Biochemist: A tryptophan stands out on a strand near the N-terminus of our target, a GCN5-related N-acetyltransferase from Enterobacterales. The binder is a nanobody, numbered sequentially rather than by an antibody scheme.

Target: MTALTLADHLWQRDDFIISTERQRLDVDWIHYQLAERSYWAKGQPRAKTERAIAGSLPFGLYQQNQQIGFARLITDYTRFGWLCDVIIDENWRGHGLGSWLATCVRAHPELLTVHRWMLSTNDAHQLYQRLGWRVVQDPHKLMEFPLS

Starting binder: QVQLQESGGGLVQAGGSLRLSCAASGHTSGIEGVGWFRQAPGKEREFVGAINLRGGITSYADSVKDRFTISRDNAKNTVYLEMNNLKPEDTAVYYCAAIVVRPVGPGDYEPYYYWGQGTQVTVSS

A model of the two together, with the target as the first chain:
């Protein structure tokens, strides 16, 4: 079997695109959204943002070459995917873009064998439930290492 | 267990269009995705685009954005690559590949890749 190609993928809807191309990412925008506007990453240093992007599969969402959305997937491309840092620009919320972004992440052809998809959310349960996500049904099978 | 046959290649002038077909036979019920790839002489095979059959979601390489479209006909077990505004740089052998996902244990899956024979596309200036 030939080694898998991790080619970049682009999805298009109207004048929006989603792309995995790292060179297209607006890291300044991503960092601002995470460090200044998110409840989960507020205050994180720029170097942490950059390292997180480098260690995951990033998805940028763009309109007319401006980044207006972001997501990243922590994955080994085989068994597991942790969807995190899902952001839609404040001025673009309510247009179905978050749902589309999550759908494209799940549709990525190099992730077809990934069977365990996970995320954590405080306030977006209905969005993800409409896309087929559910609250974990069997939590006793999951172990965590508590760090106090 | 899956055989793929590409067809529809040929010679076309720059700016023209072609539609390639990727017909699947054999044990086709397990196909979860179909990708298109191309290889020009002396170059590595490169990704062109793909369809995830679990919803018909298509993705593309940036180089073919706005020019190529992937679609499917489930009744014929066929995936198409519609190529418009062709350029001499699009000259290559085009291959389709099927991705079959099979369980190998509880919640554990392996991909199997099946390749077609390829079809030549030549774009003259």
């Amino acid at each position: 079997m030939t080694a898998l190609t991790l080619a970049d993928h682009l999805w298009q809807r109207d004048d929006f695109i989603i792309s995995t191309e790292r060179q297209r990412l607006d890291v300044d925008w991503i960092h601002y959204q995470l460090a200044e506007r998110s409840y989960w990453a507020k205050g994180q240093p720029r170097a942490k943002t950059e390292r997180a992007i480098a260690g995951s599969l990033p998805f940028g969402l763009y309109q007319q070459n401006q980044q207006i959305g972001f997501a990243r997937l922590i994955t080994d491309y085989t068994r597991f995917g942790w969807l995190c840092d899902v952001i839609i620009d404040e001025n673009w919320r309510g247009h179905g873009l978050g749902s589309w972004l999550a759908t494209c992440v799940r549709a990525h052809p190099e992730l077809l064998t990934v069977h365990r998809w996970m995320l954590s959310t405080n306030d977006a349960h209905q969005l993800y439930q409409r896309l087929g996500w559910r609250v974990v049904q069997d939590p006793h099978k999951l172990m965590e290492f508590p760090l106090s | 267990q899956v055989q793929l046959q590409e067809s529809g290649g040929g010679l076309v002038q720059a700016g023209g269009s072609l539609r390639l077909s990727c017909a699947a036979s054999g044990h086709t019920s397990g196909i979860e995705g179909v990708g298109w790839f191309r290889q020009a002489p002396g170059k590595e095979r490169e990704f062109v685009g793909a369809i995830n059959l679990r919803g018909g979601i298509t993705s593309y390489a940036d180089s073919v954005k706005d020019r190529f479209t992937i679609s499917r006909d489930n009744a014929k077990n066929t995936v198409y690559l519609e190529m418009n505004n062709l350029k001499p740089e699009d000259t290559a052998v085009y291959y389709c590949a099927a991705i079959v996902v099979r369980p190998v244990g509880p919640g554990d899956y392996e991909p199997y890749y099946y390749w077609g024979q390829g079809t030549q596309v030549t774009v003259s200036s």

Structural biologist: That tryptophan is Trp11, and the binder's CDR2 and framework lie along its strand. CDR3 covers the target's loop around Leu112. All structures and binding outcomes here are computed, not measured.

Biochemist: With I57L and E110P, does the binder hold on any differently?

Structural biologist: Yes, its predicted hold is far weaker. Originally, Ile57 in CDR2 rests against the target's Ala107, and Glu110 in CDR3 grazes its Thr113. The candidate has no reliable pose, so neither mutation can be singled out.

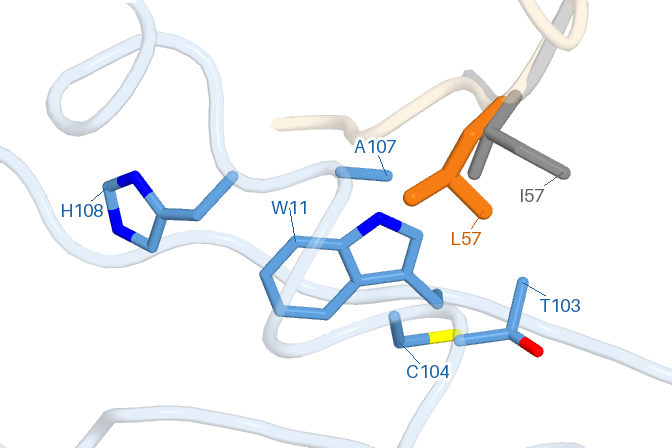
I57L overlaid on the earlier pose near Trp11 and Ala107, with the old side chain gray, the new one orange and target residues blue. Here and below, any dashes link polar atoms that lie close in one sampled model; some don't hold up in repeat predictions, and the text doesn't count them.

Biochemist: Is S59L enhancing, neutral or detrimental for affinity?

Structural biologist: Severely detrimental in the prediction, with no dependable pose. Ser59 in CDR2 hydrogen-bonds to the target's His9 and nestles against His9 and Trp11. Leucine lacks the hydroxyl and may also crowd the strand.

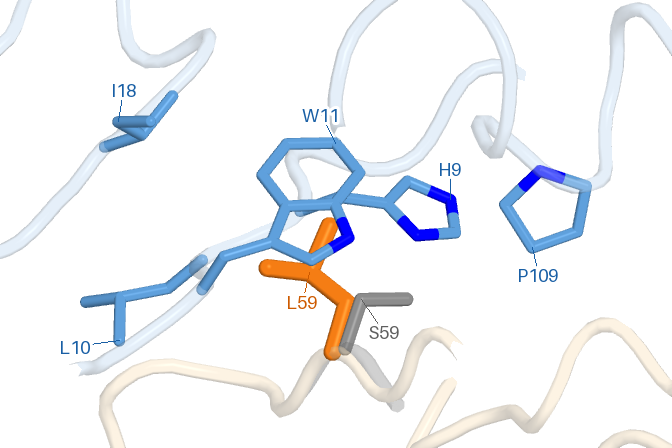
S59L overlaid on the earlier pose beside His9 and Trp11.

Biochemist: Does G107D improve on the best design so far?

Structural biologist: Yes, predicted binding improves, and we keep it. This CDR3 position retains its backbone hydrogen bond to the target's His115, while aspartate adds side-chain contact with that histidine, a plausible source of the gain.

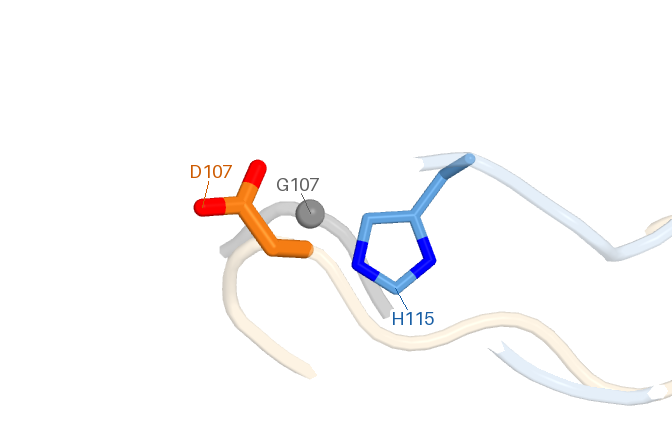
G107D beside His115.

Biochemist: Do G33S and S59A make the binder stickier?

Structural biologist: No, it is modelled as far less sticky, without a trustworthy pose. Gly33 in CDR1 only brushes the target's Leu112. Alanine at 59 cannot be too bulky, so losing the hydrogen bond to the target's His9 is a suspect, though G33S could contribute.

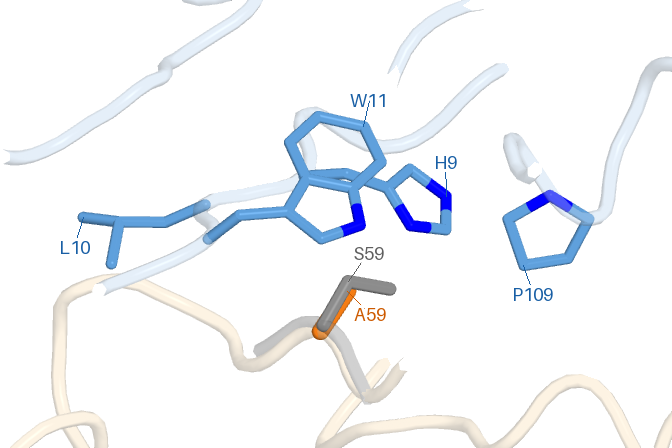
S59A overlaid on the earlier pose near His9 and Trp11.

Biochemist: Does G55F change the hold?

Structural biologist: Yes, it is predicted to hold better, and it carries forward. Gly55 in CDR2 has no lasting contact, whereas phenylalanine lies against Arg106 and Ala107 on a target helix. Covering that surface apparently outweighs the lost contact between the binder's Glu32 and the target's Leu112.

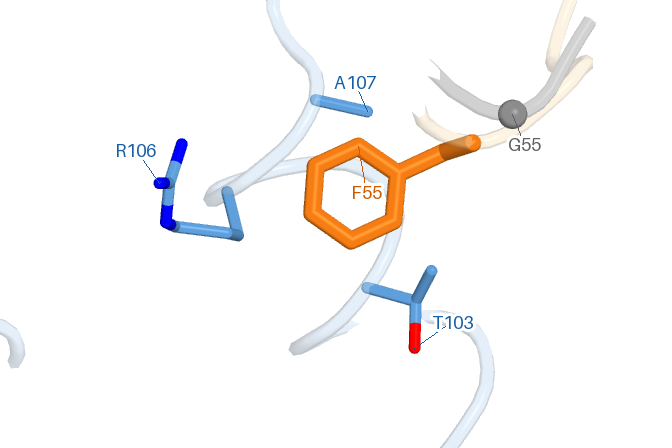
G55F beside Thr103, Arg106 and Ala107.

Biochemist: How would you classify G33Y with I99Y?

Structural biologist: Strongly detrimental to predicted affinity. Gly33 skims the target's Leu112, and Ile99 in CDR3 sits against it. Both tyrosines touch the target's Leu4 and Leu112, and Tyr33 also reaches Pro109. The binder's Phe55 and Ile57 gain helix contacts, but its Ala50 loses Pro109. Together, the rings may wedge the interface out of position despite the added contacts.

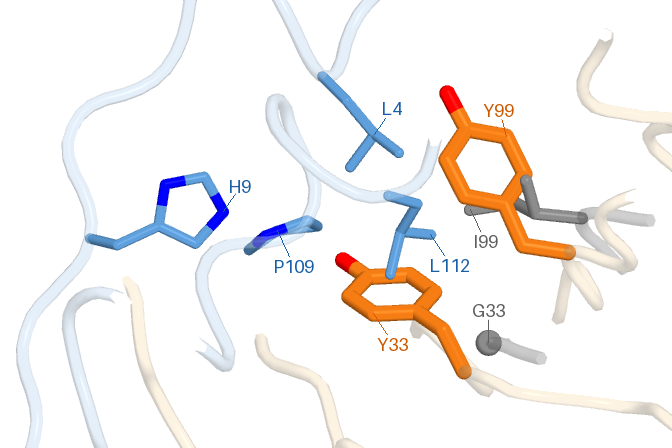
G33Y and I99Y near Leu4, Pro109 and Leu112.

Biochemist: Do E32G and S59L beat the best design so far?

Structural biologist: No, predicted binding falls sharply, and no convincing pose emerges. Glu32 in CDR1 now has only a glancing contact with the target's Leu112. S59L again removes the hydroxyl that bonds to the target's His9, and its earlier result suggests it could explain the drop alone.

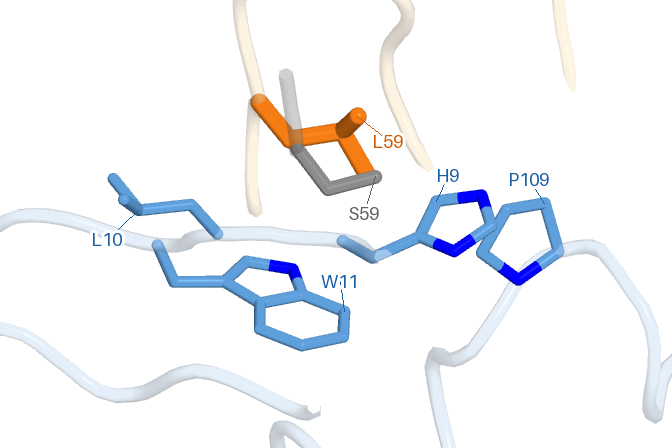
S59L near His9, Leu10 and Trp11.

Biochemist: Does I99V make it stickier?

Structural biologist: No, about equally sticky in the model, so Ile99 stays. Both branched side chains meet the target's Leu112, suggesting that isoleucine's extra carbon is dispensable.

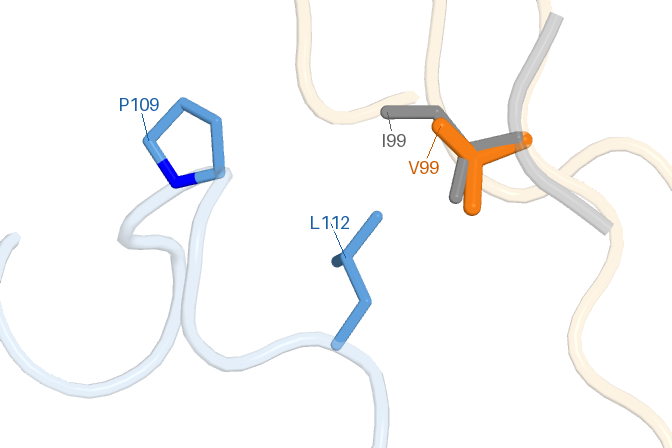
I99V near Pro109 and Leu112.

Biochemist: Is the hold different with S59K and Y109F?

Structural biologist: Yes, the predicted hold is much weaker, with no credible pose. Tyr109 in CDR3 lies against the target's Thr113 and His115, and phenylalanine would keep the ring. Replacing the short Ser59 beside the target's His9 with a long, charged lysine seems the likelier cause, but the mutations are not separated.

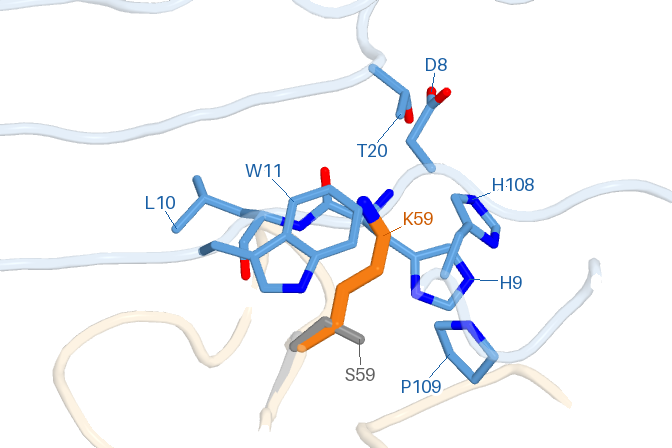
S59K overlaid on the earlier pose near His9 and Trp11.

Biochemist: What is the effect of T58A with I99V?

Structural biologist: Enhancing, by prediction, and both carry forward. Val99 keeps its contact with the target's Leu112, while position 58 in CDR2 just skims the target's Leu10 and Trp11 before and after. I99V alone is neutral, which points to T58A or the combination. The contacts do not explain the gain.

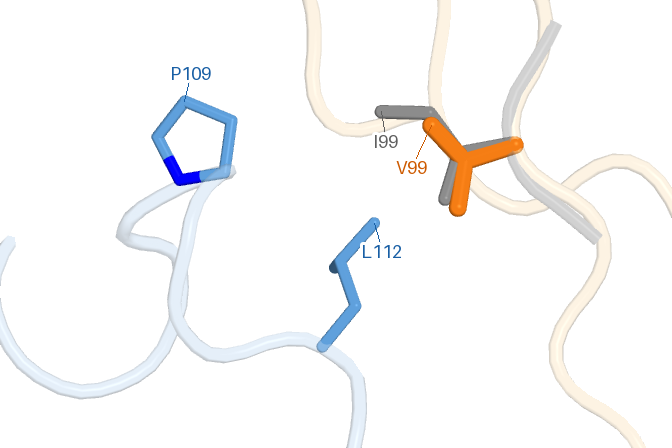
I99V beside Pro109 and Leu112.

Biochemist: Does F55D bind better than the best design so far?

Structural biologist: No, predicted binding is on a par, so Phe55 stays. Aspartate gives up the ring's contact with the target's Arg106 and only grazes Ala107. However, the binder's Arg54 leaves the like-charged Arg106, settles against the target's Leu112 and hydrogen-bonds to its backbone. The binder's Ile57 also meets Ala107. These shifts may compensate.

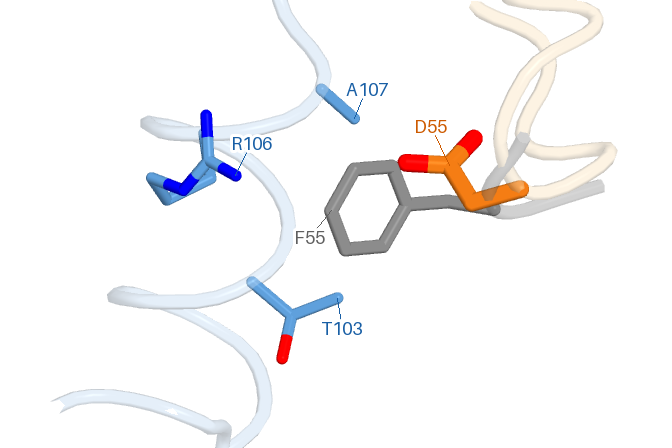
F55D near Arg106 and Ala107.

Biochemist: Do D107G and Y113T make it stickier?

Structural biologist: No, the expected stickiness is much the same, and neither is kept. The binder's Asp107 by now forms a salt bridge with the target's Arg116. Glycine loses that but preserves the backbone bond to His115. In CDR3, Thr113 loses the tyrosine's contact with the target's Met1. Neither lost contact looks essential here, although the contacts leave unclear why undoing G107D shows no cost.

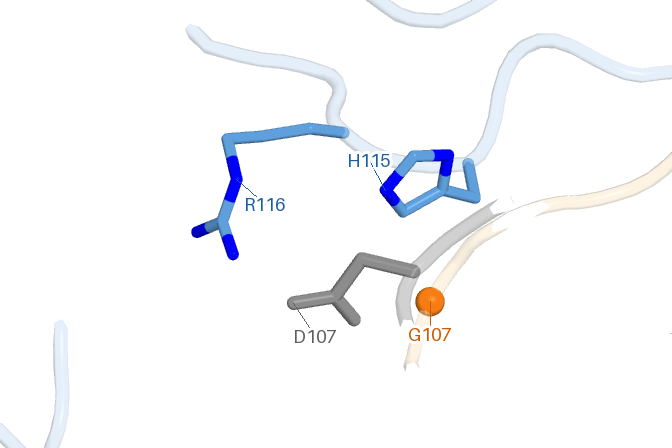
D107G beside His115 and Arg116.

Biochemist: Does N52Y alter the hold?

Structural biologist: Yes, the modelled hold weakens. Asn52 in CDR2 touches the target's Ala107 and hydrogen-bonds to its backbone. Tyrosine spreads across the target's Arg106, Ala107 and Leu112 but loses that bond, which seems to matter more than the added surface.

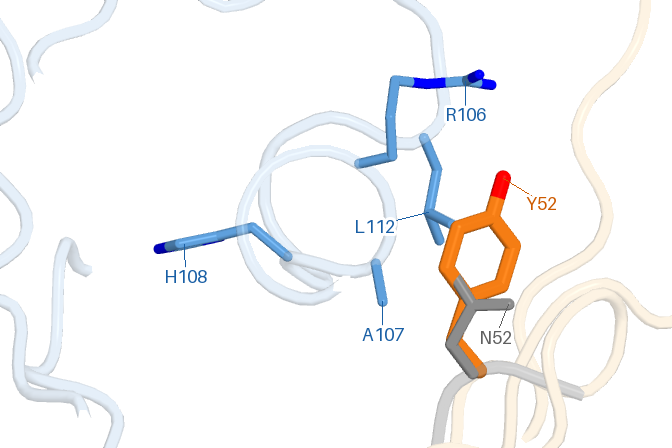
N52Y near Arg106, Ala107 and Leu112.

Biochemist: Where does A58K fall: enhancing, neutral or detrimental?

Structural biologist: Detrimental, as computed. Like alanine, lysine makes only slight contact with the target's Leu10 and Trp11, while the binder's Ile57 gains contact with the target's Ala107. Nothing there accounts for the decline.

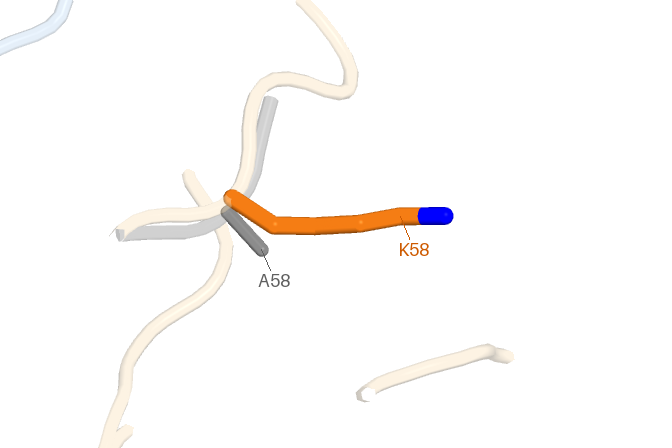
A58K, with no target residue close enough to be drawn.

Biochemist: Does Y113F improve on the best design so far?

Structural biologist: No, predicted binding is comparable, so Tyr113 stays. Either ring rests on the target's Met1, suggesting the hydroxyl adds little. The binder's Ile57 picks up the target's Ala107 without evident benefit.

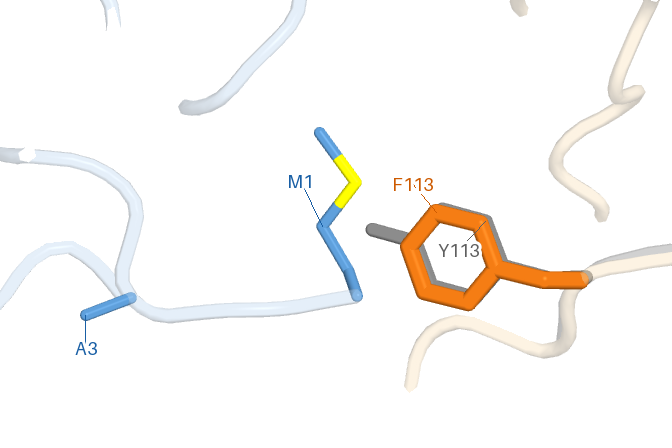
Y113F near Met1 and Ala3.

Biochemist: Does N52L make it stickier?

Structural biologist: No, less sticky in the prediction. Leucine touches the target's Ala107, Pro109 and Leu112, but cannot replace asparagine's hydrogen bond to the Ala107 backbone. Since it is close to asparagine in size, the missing bond is a likelier explanation than bulk.

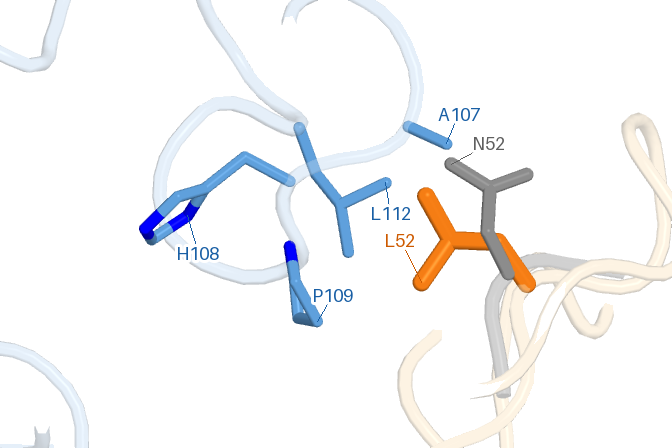
N52L near Ala107, Pro109 and Leu112.

Biochemist: Which design is best overall?

Structural biologist: The one carrying G55F, T58A, I99V and G107D. Its predicted binding is far better than at the start, and its interface is modelled with confidence.

Final binder: QVQLQESGGGLVQAGGSLRLSCAASGHTSGIEGVGWFRQAPGKEREFVGAINLRFGIASYADSVKDRFTISRDNAKNTVYLEMNNLKPEDTAVYYCAAVVVRPVGPDDYEPYYYWGQGTQVTVSS

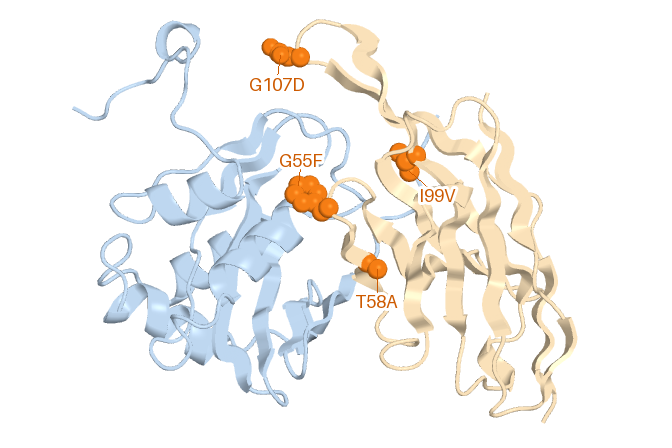
The whole final complex, target pale blue and binder pale orange, with side chains that differ from the start as orange spheres.

Biochemist: What does this target want from a binder?

Structural biologist: The predictions favor short, precisely placed polar side chains in CDR2: Ser59 for the target's His9, and Asn52 for the backbone of its Ala107. They also favor a branched hydrophobic residue at 99 against the target's Leu112, and alanine at 58 alongside Val99. At 55, phenylalanine covers the target helix, though aspartate does about as well. Aspartate at 107 helps initially but later appears dispensable, and the binder's position 113 is tolerant.

Other contacts persist without being tested by mutation. The binder's Tyr60 pairs backbone to backbone with the target's Leu10, and its Asp62 and Asp108 form salt bridges with the target's Arg24 and Arg79, respectively.

The predictions argue against lysine at 58, paired tyrosines at 33 and 99, I57L combined with E110P, and above all trading the hydrogen bond at 59 or 52 for a larger hydrophobic surface.